Minibinder variants against the cysteine-rich CPCC protein from Micromonosporaceae

The binder covers a surface of the cysteine-rich CPCC protein that includes a helix near the N-terminus, a central patch of strands and loops, and a helix near the C-terminus. Aromatic side chains lie among charged and polar ones in each region. Every structure here is computed, and every effect reflects how a structure prediction model rates the interface; nothing is measured.

Target sequence, possibly one domain of a larger protein: MGEATDKHEGPSAEELARRTEWFEQYAEALNVRSVVIEEGSGPHACPCCRHPTLDGRGQFEICFVCAWEDDGQDDEDADTVRGGPNGSMSLTDARHAYAERPVSLADARRAHAERQARWESRRRR

Starting minibinder, 66 residues: SYEIVFKILDSLSKIGSYKGAAEAMENLQENKEEIKKELSPSKAALFIKFWEKFIEQRMILNVDNQ

Backbone model:
């Protein structure tokens, strides 16, 4: 790429390489999940904020309170940086970040329900 | 050998907006059979399941962000 012409429609070669690496980390995270519990069996406590926000465990659900993407980490591997959807953040790092700025469960639940309702309205048409 | 997988990965650069995430979902849904050819059967099933979930969650998160 001789000149930077990154317009609205495509990534630069460098950005595509970063996305590819991110994907490879995410794919590897699927193979090494420590906790896996089937969807539909919830609610389960998020391993980061402890709120009952997850429908399973290890299903890569984003907790609507703390934004941790549940890659199946828990206490025994909380210090491991897995990469992928949580980037350079270990579960331990995420727990510390949440403890510094906790979020109301009731407020987060309301906001999430509103986003979900708007999304359902949009997908019909 | 990863032509379709990389096409989907290119779509992911756009998932910070609702329109971009919706386009990524469409690409995934339209190319399921080709993804199965490019990956092992078990890896293809996991790829599709978790990328569908990944994209759907970001459509919800970005529902107000075109």
């Amino acid at each position: 790429m001789g000149e930077a012409t990154d317009k609205h429609e495509g990534p630069s070669a460098e950005e595509l390489a970063r996305r590819t690496e991110w994907f490879e980390q995410y794919a590897e995270a699927l193979n090494v999940r420590s906790v896996v519990i089937e969807e539909g069996s919830g609610p389960h406590a998020c391993p980061c904020c402890r709120h009952p926000t997850l429908d399973g465990r290890g299903q890569f659900e984003i907790c609507f309170v703390c934004a941790w993407e549940d890659d199946g980490q828990d206490d025994e591997d909380a210090d491991t940086v897995r990469g992928g959807p949580n980037g350079s953040m270990s579960l331990t790092d995420a727990r510390h970040a949440y403890a510094e700025r906790p979020v109301s469960l009731a407020d987060a639940r309301r906001a999430h329900a509103e986003r979900q309702a708007r999304w359902e309205s949009r997908r019909r048409r | 050998s990863y032509e379709i997988v990389f096409k989907i990965l290119d779509s992911l650069s756009k998932i910070g907006s609702y329109k971009g995430a919706a386009e990524a979902m469409e690409n995934l849904q339209e190319n399921k059979e080709e993804i199965k050819k490019e990956l092992s059967p078990s890896k293809a099933a996991l790829f599709i399941k978790f990328w569908e979930k990944f994209i759907e969650q970001r459509m919800i998160l970005n529902v107000d962000n075109q």

The binder has three helices. At the start, its helix 1 rests on target T20 and F23, and Y18 in its helix 2 lies against target W119 and R122. Helix 3 supplies most of the interface, running from target F23 and L30 across strand residues F60, E61, I62 and E69 to the target's C-terminal helix, which the binder's tail also meets. Mutations always refer to binder positions. Each variant is made from the running best and compared with it, beginning with the starting design.

1. L61K ranks lower than the starting design and is dropped. The leucine, late in helix 3, only grazes target I62 and R115. The lysine cannot be placed reliably in the modelled complex, so its contacts are unknown. A positive charge near target R115 may be unwelcome, but this is a tentative reading.

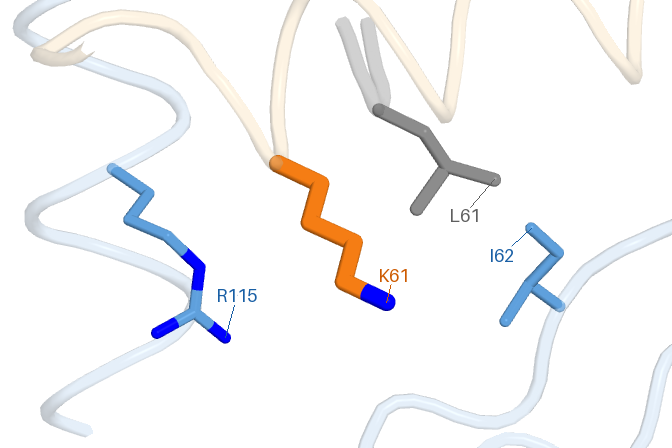
L61K beside target I62 and R115, with the old side chain in gray, the new one in orange and target residues in blue. Only one of the repeated predictions is pictured each time, with dashes for its possible hydrogen bonds; the description keeps to bonds found in a majority of the models.

2. F54S is a far better predicted binder and becomes the running best. In the middle of helix 3, the phenylalanine makes only glancing contact with target E69, whereas the serine hydrogen bonds to it. A small hydroxyl-bearing residue probably suits this carboxylate better than a bulky nonpolar ring does. Elsewhere, binder L46 gains packing against target N31 and binder W51 against target P85, while binder M59 leaves target W119.

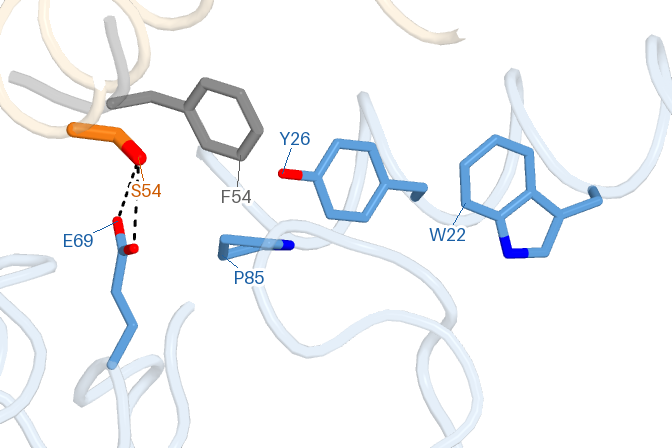
F54S with target W22, Y26, E69 and P85.

3. Y18G is computed to be unfavorable, and the running best stands. The tyrosine in helix 2 lies against target W119 and R122, while glycine keeps no consistent contact. Binder E56 also loses target W119, although binder M59 regains it. Removing the side chain likely costs useful packing, and glycine may loosen the helix as well.

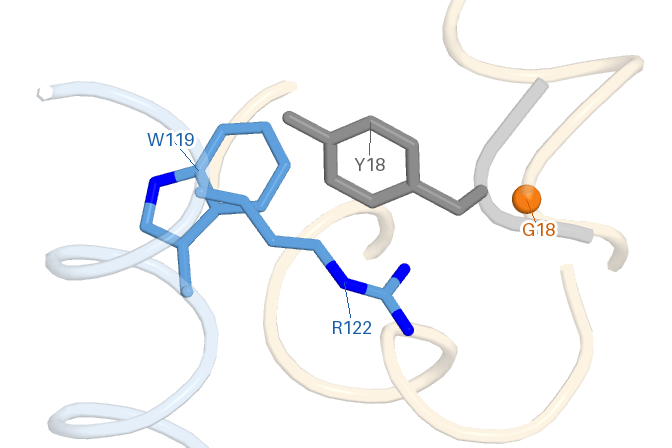
Y18G with target W119 and R122.

4. Y18D ranks lower and is set aside. Aspartate gives up the tyrosine's packing against target W119 and R122 and forms no lasting salt bridge with that arginine. Binder K53 gains salt bridges to target D55 and E61 but loses its hydrogen bond to the backbone of target Q59. A complementary charge at position 18 apparently does not substitute for direct contact.

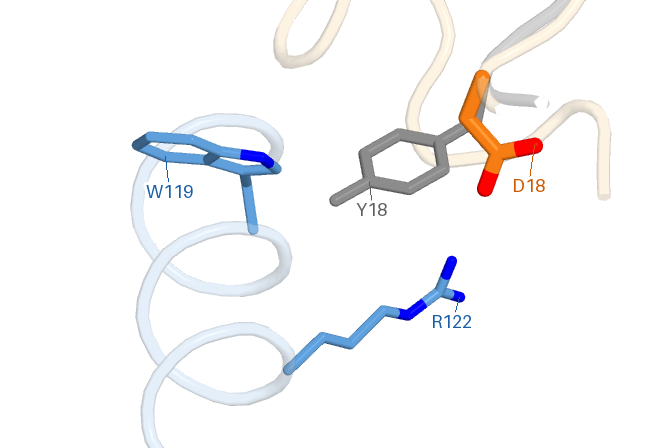
Y18D beside target W119 and R122.

5. R58A gives a much poorer predicted binder, so arginine stays. From helix 3, it forms a salt bridge with target E69 and a hydrogen bond to the backbone of target P85, linking a strand to a loop. Alanine can make neither interaction, which probably accounts for much of the drop. Farther away, binder F6 and L9 both lose their packing against target F23.

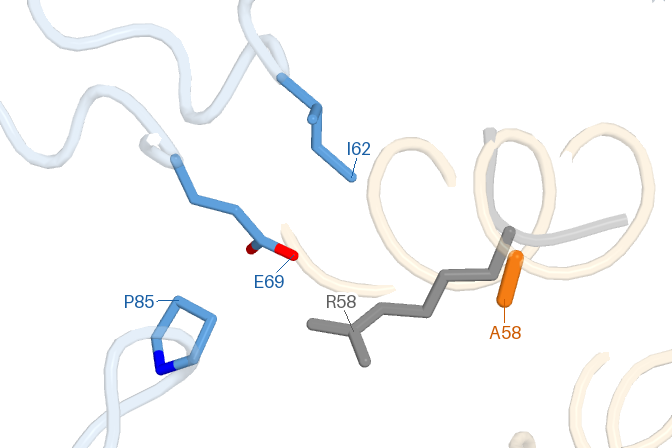
R58A with target I62, E69 and P85.

6. Y18T ranks higher and joins F54S in the running best. Threonine only brushes target W119, where tyrosine lies against both W119 and R122, so the local contacts do not explain the gain. Helix 1 changes partners, however: binder L9 trades target W22 for F60, binder D10 hydrogen bonds to the backbone of target G84, and binder L12 meets target P85. Threonine may let the binder settle differently while retaining a light contact that glycine and aspartate lack.

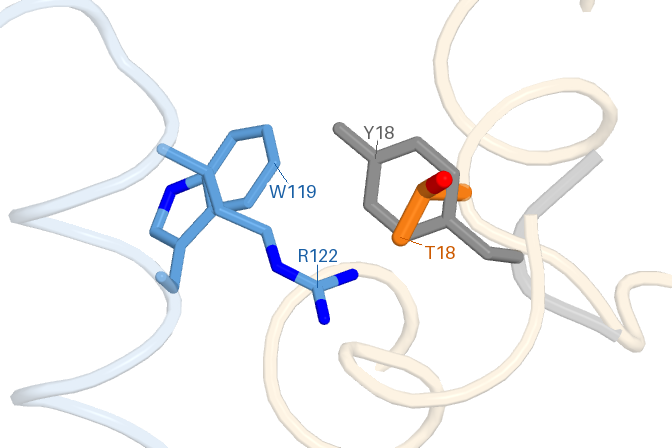
Y18T next to target W119 and R122.

7. F50K is computed to be strongly unfavorable and is not kept. The phenylalanine in helix 3 sits against target L30, Q59 and F60. Lysine contacts target Y26, L30, F60 and P85 and adds a salt bridge to E69, but binder L9, D10 and L12 lose the contacts gained in variant 6. The salt bridge may not repay those losses and the cost of placing a charge among largely nonpolar residues.

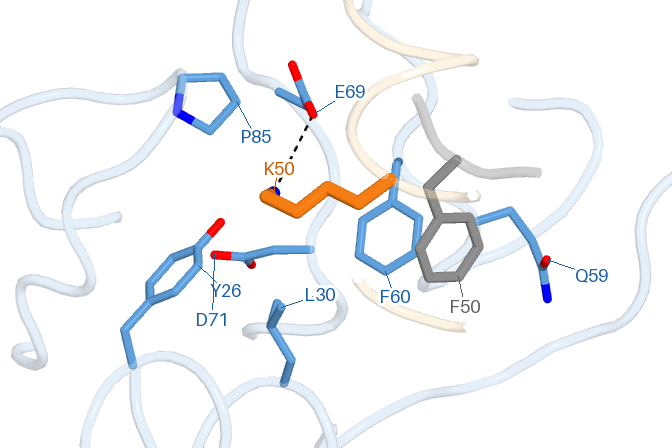
F50K among target Y26, L30, Q59, F60, E69 and P85.

8. D10L ranks far lower, leaving the running best unchanged. The aspartate in helix 1 forms a salt bridge with target R19 and a hydrogen bond to the backbone of target G84. Leucine makes neither and merely skims target L16 and T20. The binder shifts, with its Y2 leaving target T20, F23 and E24 for N31, which suggests that the aspartate's polar contacts help hold helix 1 in register.

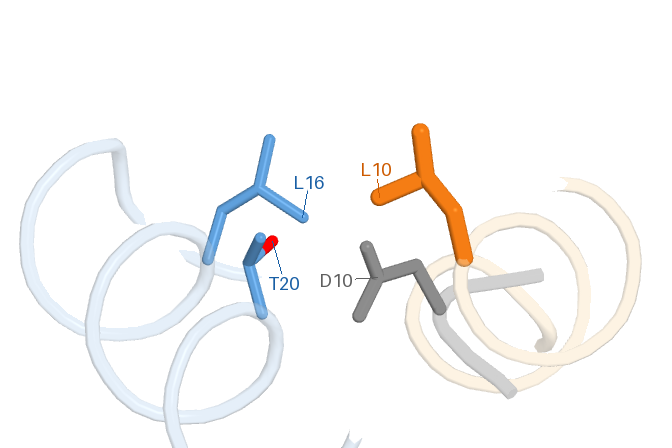
D10L near target L16 and T20, with the old binder laid onto the new pose.

9. F6L makes a much poorer predicted binder and is discarded. The ring in helix 1 spans target L16, R19, T20 and F23, while leucine reaches only L16 and R19. Binder D10 and S13 also lose their hydrogen bonds to the backbone of target G84. Leucine is still hydrophobic, but it seems too small to cover this stretch of the target helix.

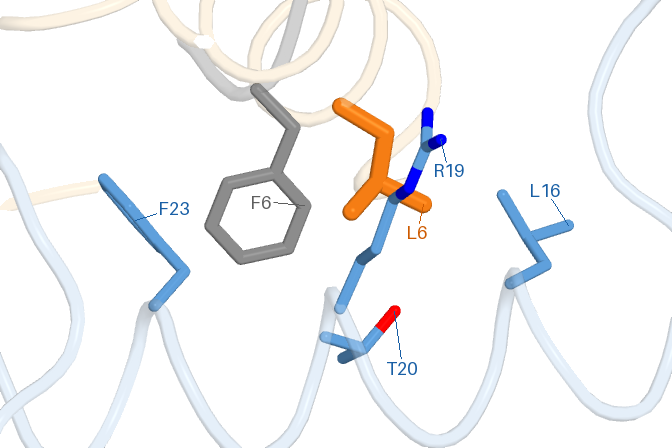
F6L against target L16, R19, T20 and F23.

10. L46I is computed to be highly unfavorable, so leucine remains. In helix 3, the leucine lightly touches target N31 and S34, whereas isoleucine rests against target L30. Binder K43 gains contact with target A27, and binder S13 loses its hydrogen bond to the backbone of target G84. These modest changes do not explain so large a drop.

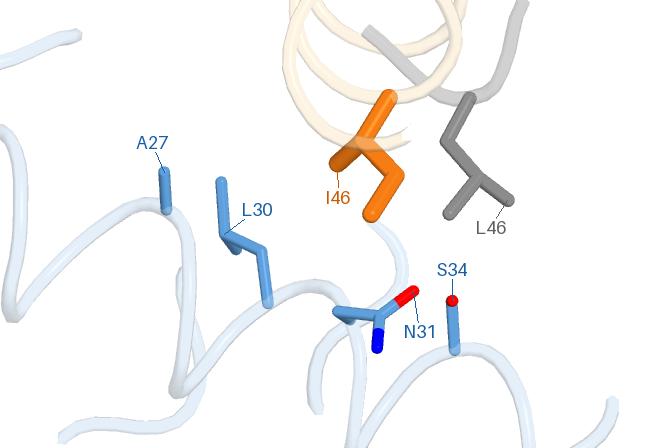
L46I with target A27, L30, N31 and S34.

11. K43M ranks about level with the running best and is not carried forward. The lysine, early in helix 3, forms a salt bridge with target E28. Methionine instead lies along target A27, L30 and N31. The new packing appears to be a roughly even trade for the charge pair.

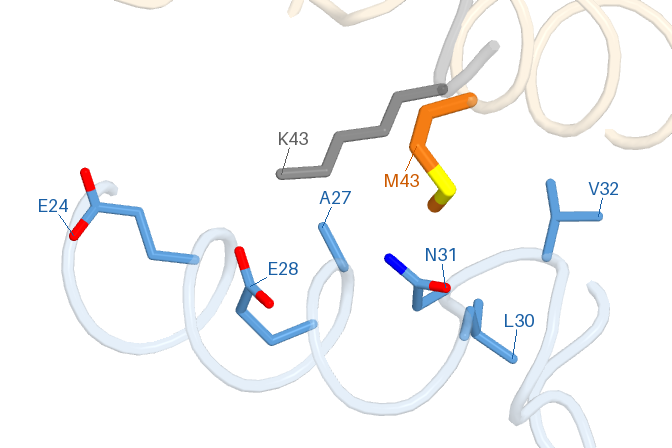
K43M beside target A27, E28, L30 and N31.

12. F50L ranks far below the running best and is dropped. Leucine keeps target F60 and reaches P85, but gives up the phenylalanine's contacts with target L30 and Q59. Binder Y2 also loses target E24, and binder L9 loses target F60. Since an uncharged replacement fares poorly too, charge cannot be the only hazard at position 50, and shape probably matters.

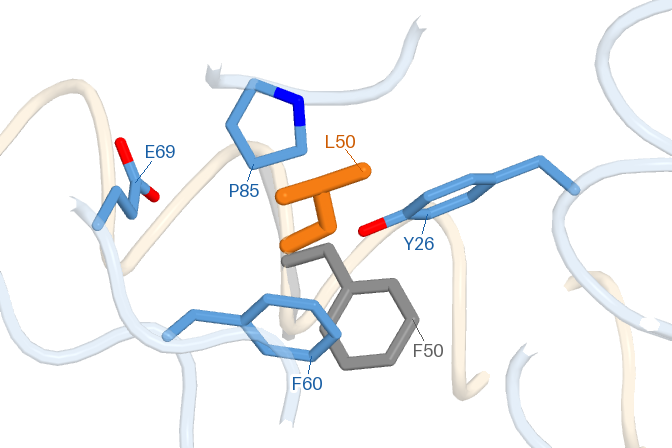
F50L with target Y26, F60, E69 and P85, the old binder superimposed on the new pose.

13. Q57F is a far poorer predicted binder, and glutamine is retained. In helix 3, the glutamine rests on target E61 and I62 and hydrogen bonds to the I62 backbone. Phenylalanine touches target I62, F64 and H112 but cannot make that bond, and binder L9, D10 and L12 lose contacts too. The ring's packing seems a poor exchange for a polar link to the strand.

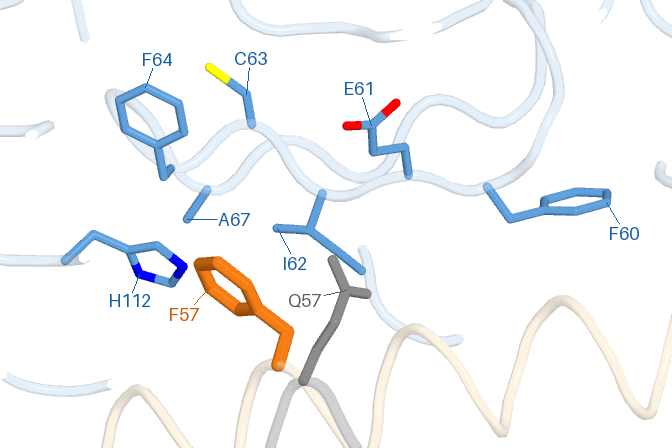
Q57F among target E61, I62, F64 and H112.

14. F50Q is computed to be roughly neutral, so the running best keeps phenylalanine. Like leucine, glutamine contacts target F60 and P85 while giving up L30 and Q59, but it also hydrogen bonds to target Y26. Binder K43 gains packing against target A27 and E28, while binder L9, D10 and L12 lose the contacts gained in variant 6. A hydrogen bond made without introducing a charge may provide compensation that neither leucine nor lysine offers.

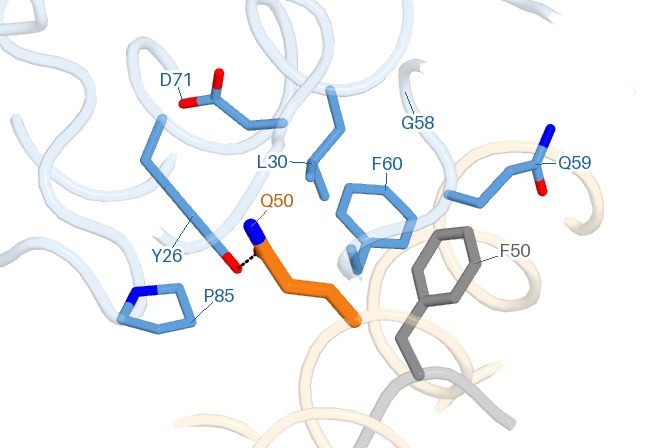
F50Q with target Y26, L30, Q59, F60 and P85.

15. With I60Y the design ranks much lower, and the mutation is set aside. The isoleucine, late in helix 3, fits against target R115, Q116 and W119. Tyrosine keeps target Q116 and W119 but exchanges R115 for H112, and binder L9, D10 and L12 lose their contacts with target F60, G84 and P85, respectively. The larger side chain may change how the whole bundle sits.

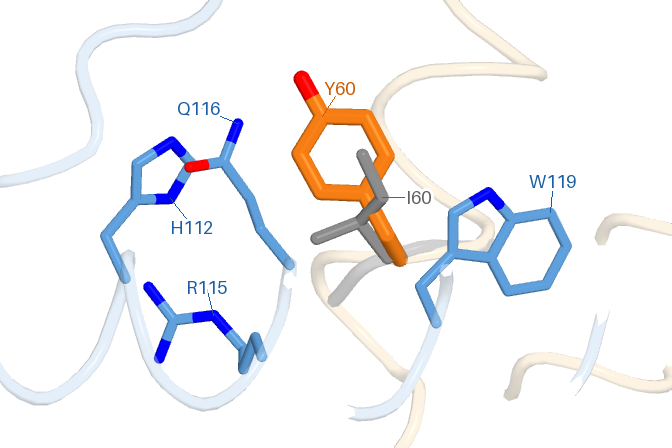
I60Y against target H112, R115, Q116 and W119.

16. Q57M is computed to be very unfavorable and is not adopted. Methionine touches target I62 and H112, but lacks the glutamine's contact with target E61 and its hydrogen bond to the I62 backbone. Methionine is close to glutamine in size, so this result and Q57F together point more to the missing amide than to excess bulk.

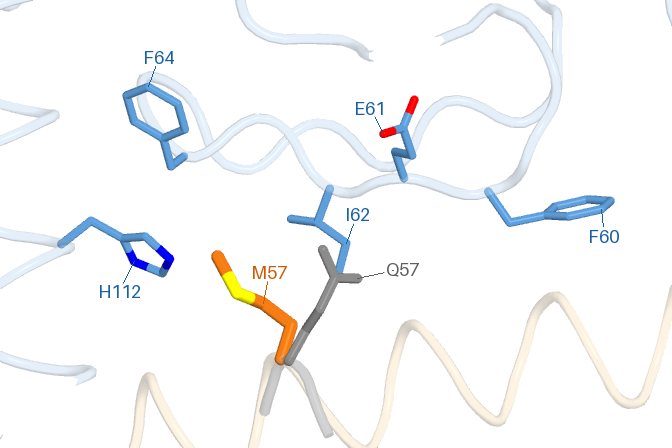
Q57M beside target E61, I62, F64 and H112.

17. W51I yields a better predicted binder and is carried into the running best. Both side chains reach from helix 3 to target F60, so the contact differences lie elsewhere. Binder L9 gains target P85, and binder K43 gains target A27 and L30. Binder Y2 and S13 lose hydrogen bonds, and binder F47 leaves target Y26. The smaller residue may let its neighbors settle more closely, though the mixed changes leave the cause uncertain.

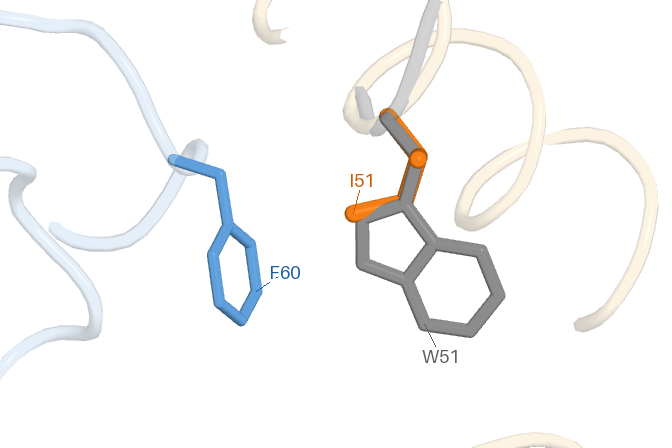
W51I next to target F60.

18. L39W ranks lower, so leucine stays. Either side chain in this helix 2 position lies against target F23, and tryptophan finds no additional partner. The contacts do not account for the decline, although crowding by the larger ring is possible.

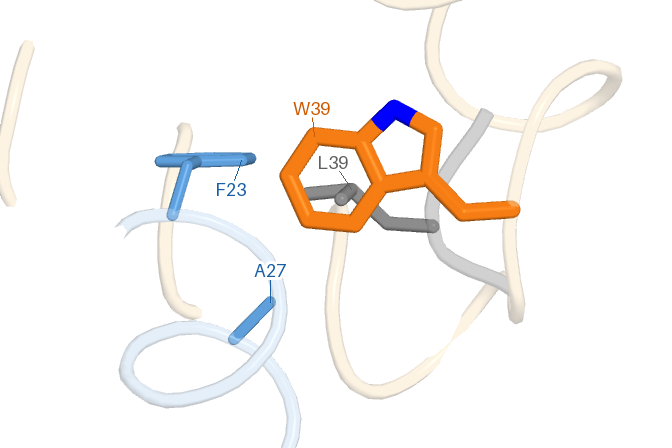
L39W with target F23 and A27.

The best design overall is Y18T+W51I+F54S, which ranks far higher than the start and has a confidently predicted interface.

Final sequence: SYEIVFKILDSLSKIGSTKGAAEAMENLQENKEEIKKELSPSKAALFIKFIEKSIEQRMILNVDNQ

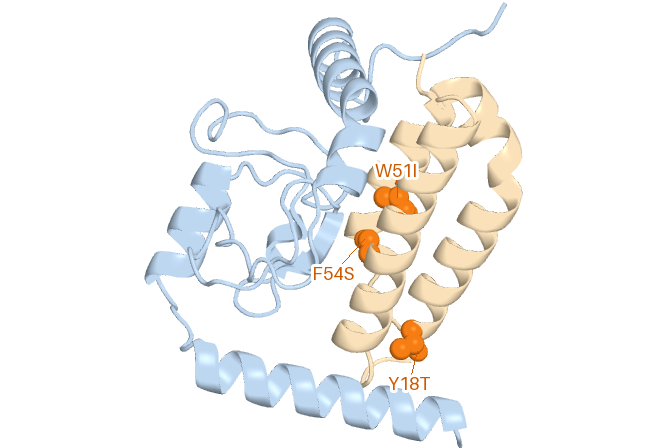
The whole final complex, with the target in pale blue, the binder in pale orange and the side chains of Y18T+W51I+F54S as orange spheres.

At the target's central strands and loops, the predictions favor well-placed polar side chains. Target E69 takes a hydrogen bond from a small serine at binder position 54 and a salt bridge from arginine at 58, which also reaches the backbone of target P85. Glutamine at binder position 57 bonds to the backbone of target I62, and aspartate at 10 links target R19 with the G84 backbone. Every nonpolar residue examined at these positions ranks far lower.

Around target F23, L30 and F60, the predictions favor hydrophobic packing of a particular shape: phenylalanine over leucine at binder position 6, leucine over tryptophan at 39, leucine over isoleucine at 46, and isoleucine over tryptophan at 51. Binder position 50 accepts phenylalanine or glutamine, with leucine and lysine best avoided, while 43 tolerates either lysine or methionine.

Along the target's C-terminal helix, the predictions favor compact side chains that stay in contact. Isoleucine is preferred to tyrosine at binder position 60, against target R115, Q116 and W119. At binder position 18, threonine, which hydrogen bonds to target R122 in the final model, is preferred to tyrosine, while glycine and aspartate lose touch with the target and are best avoided.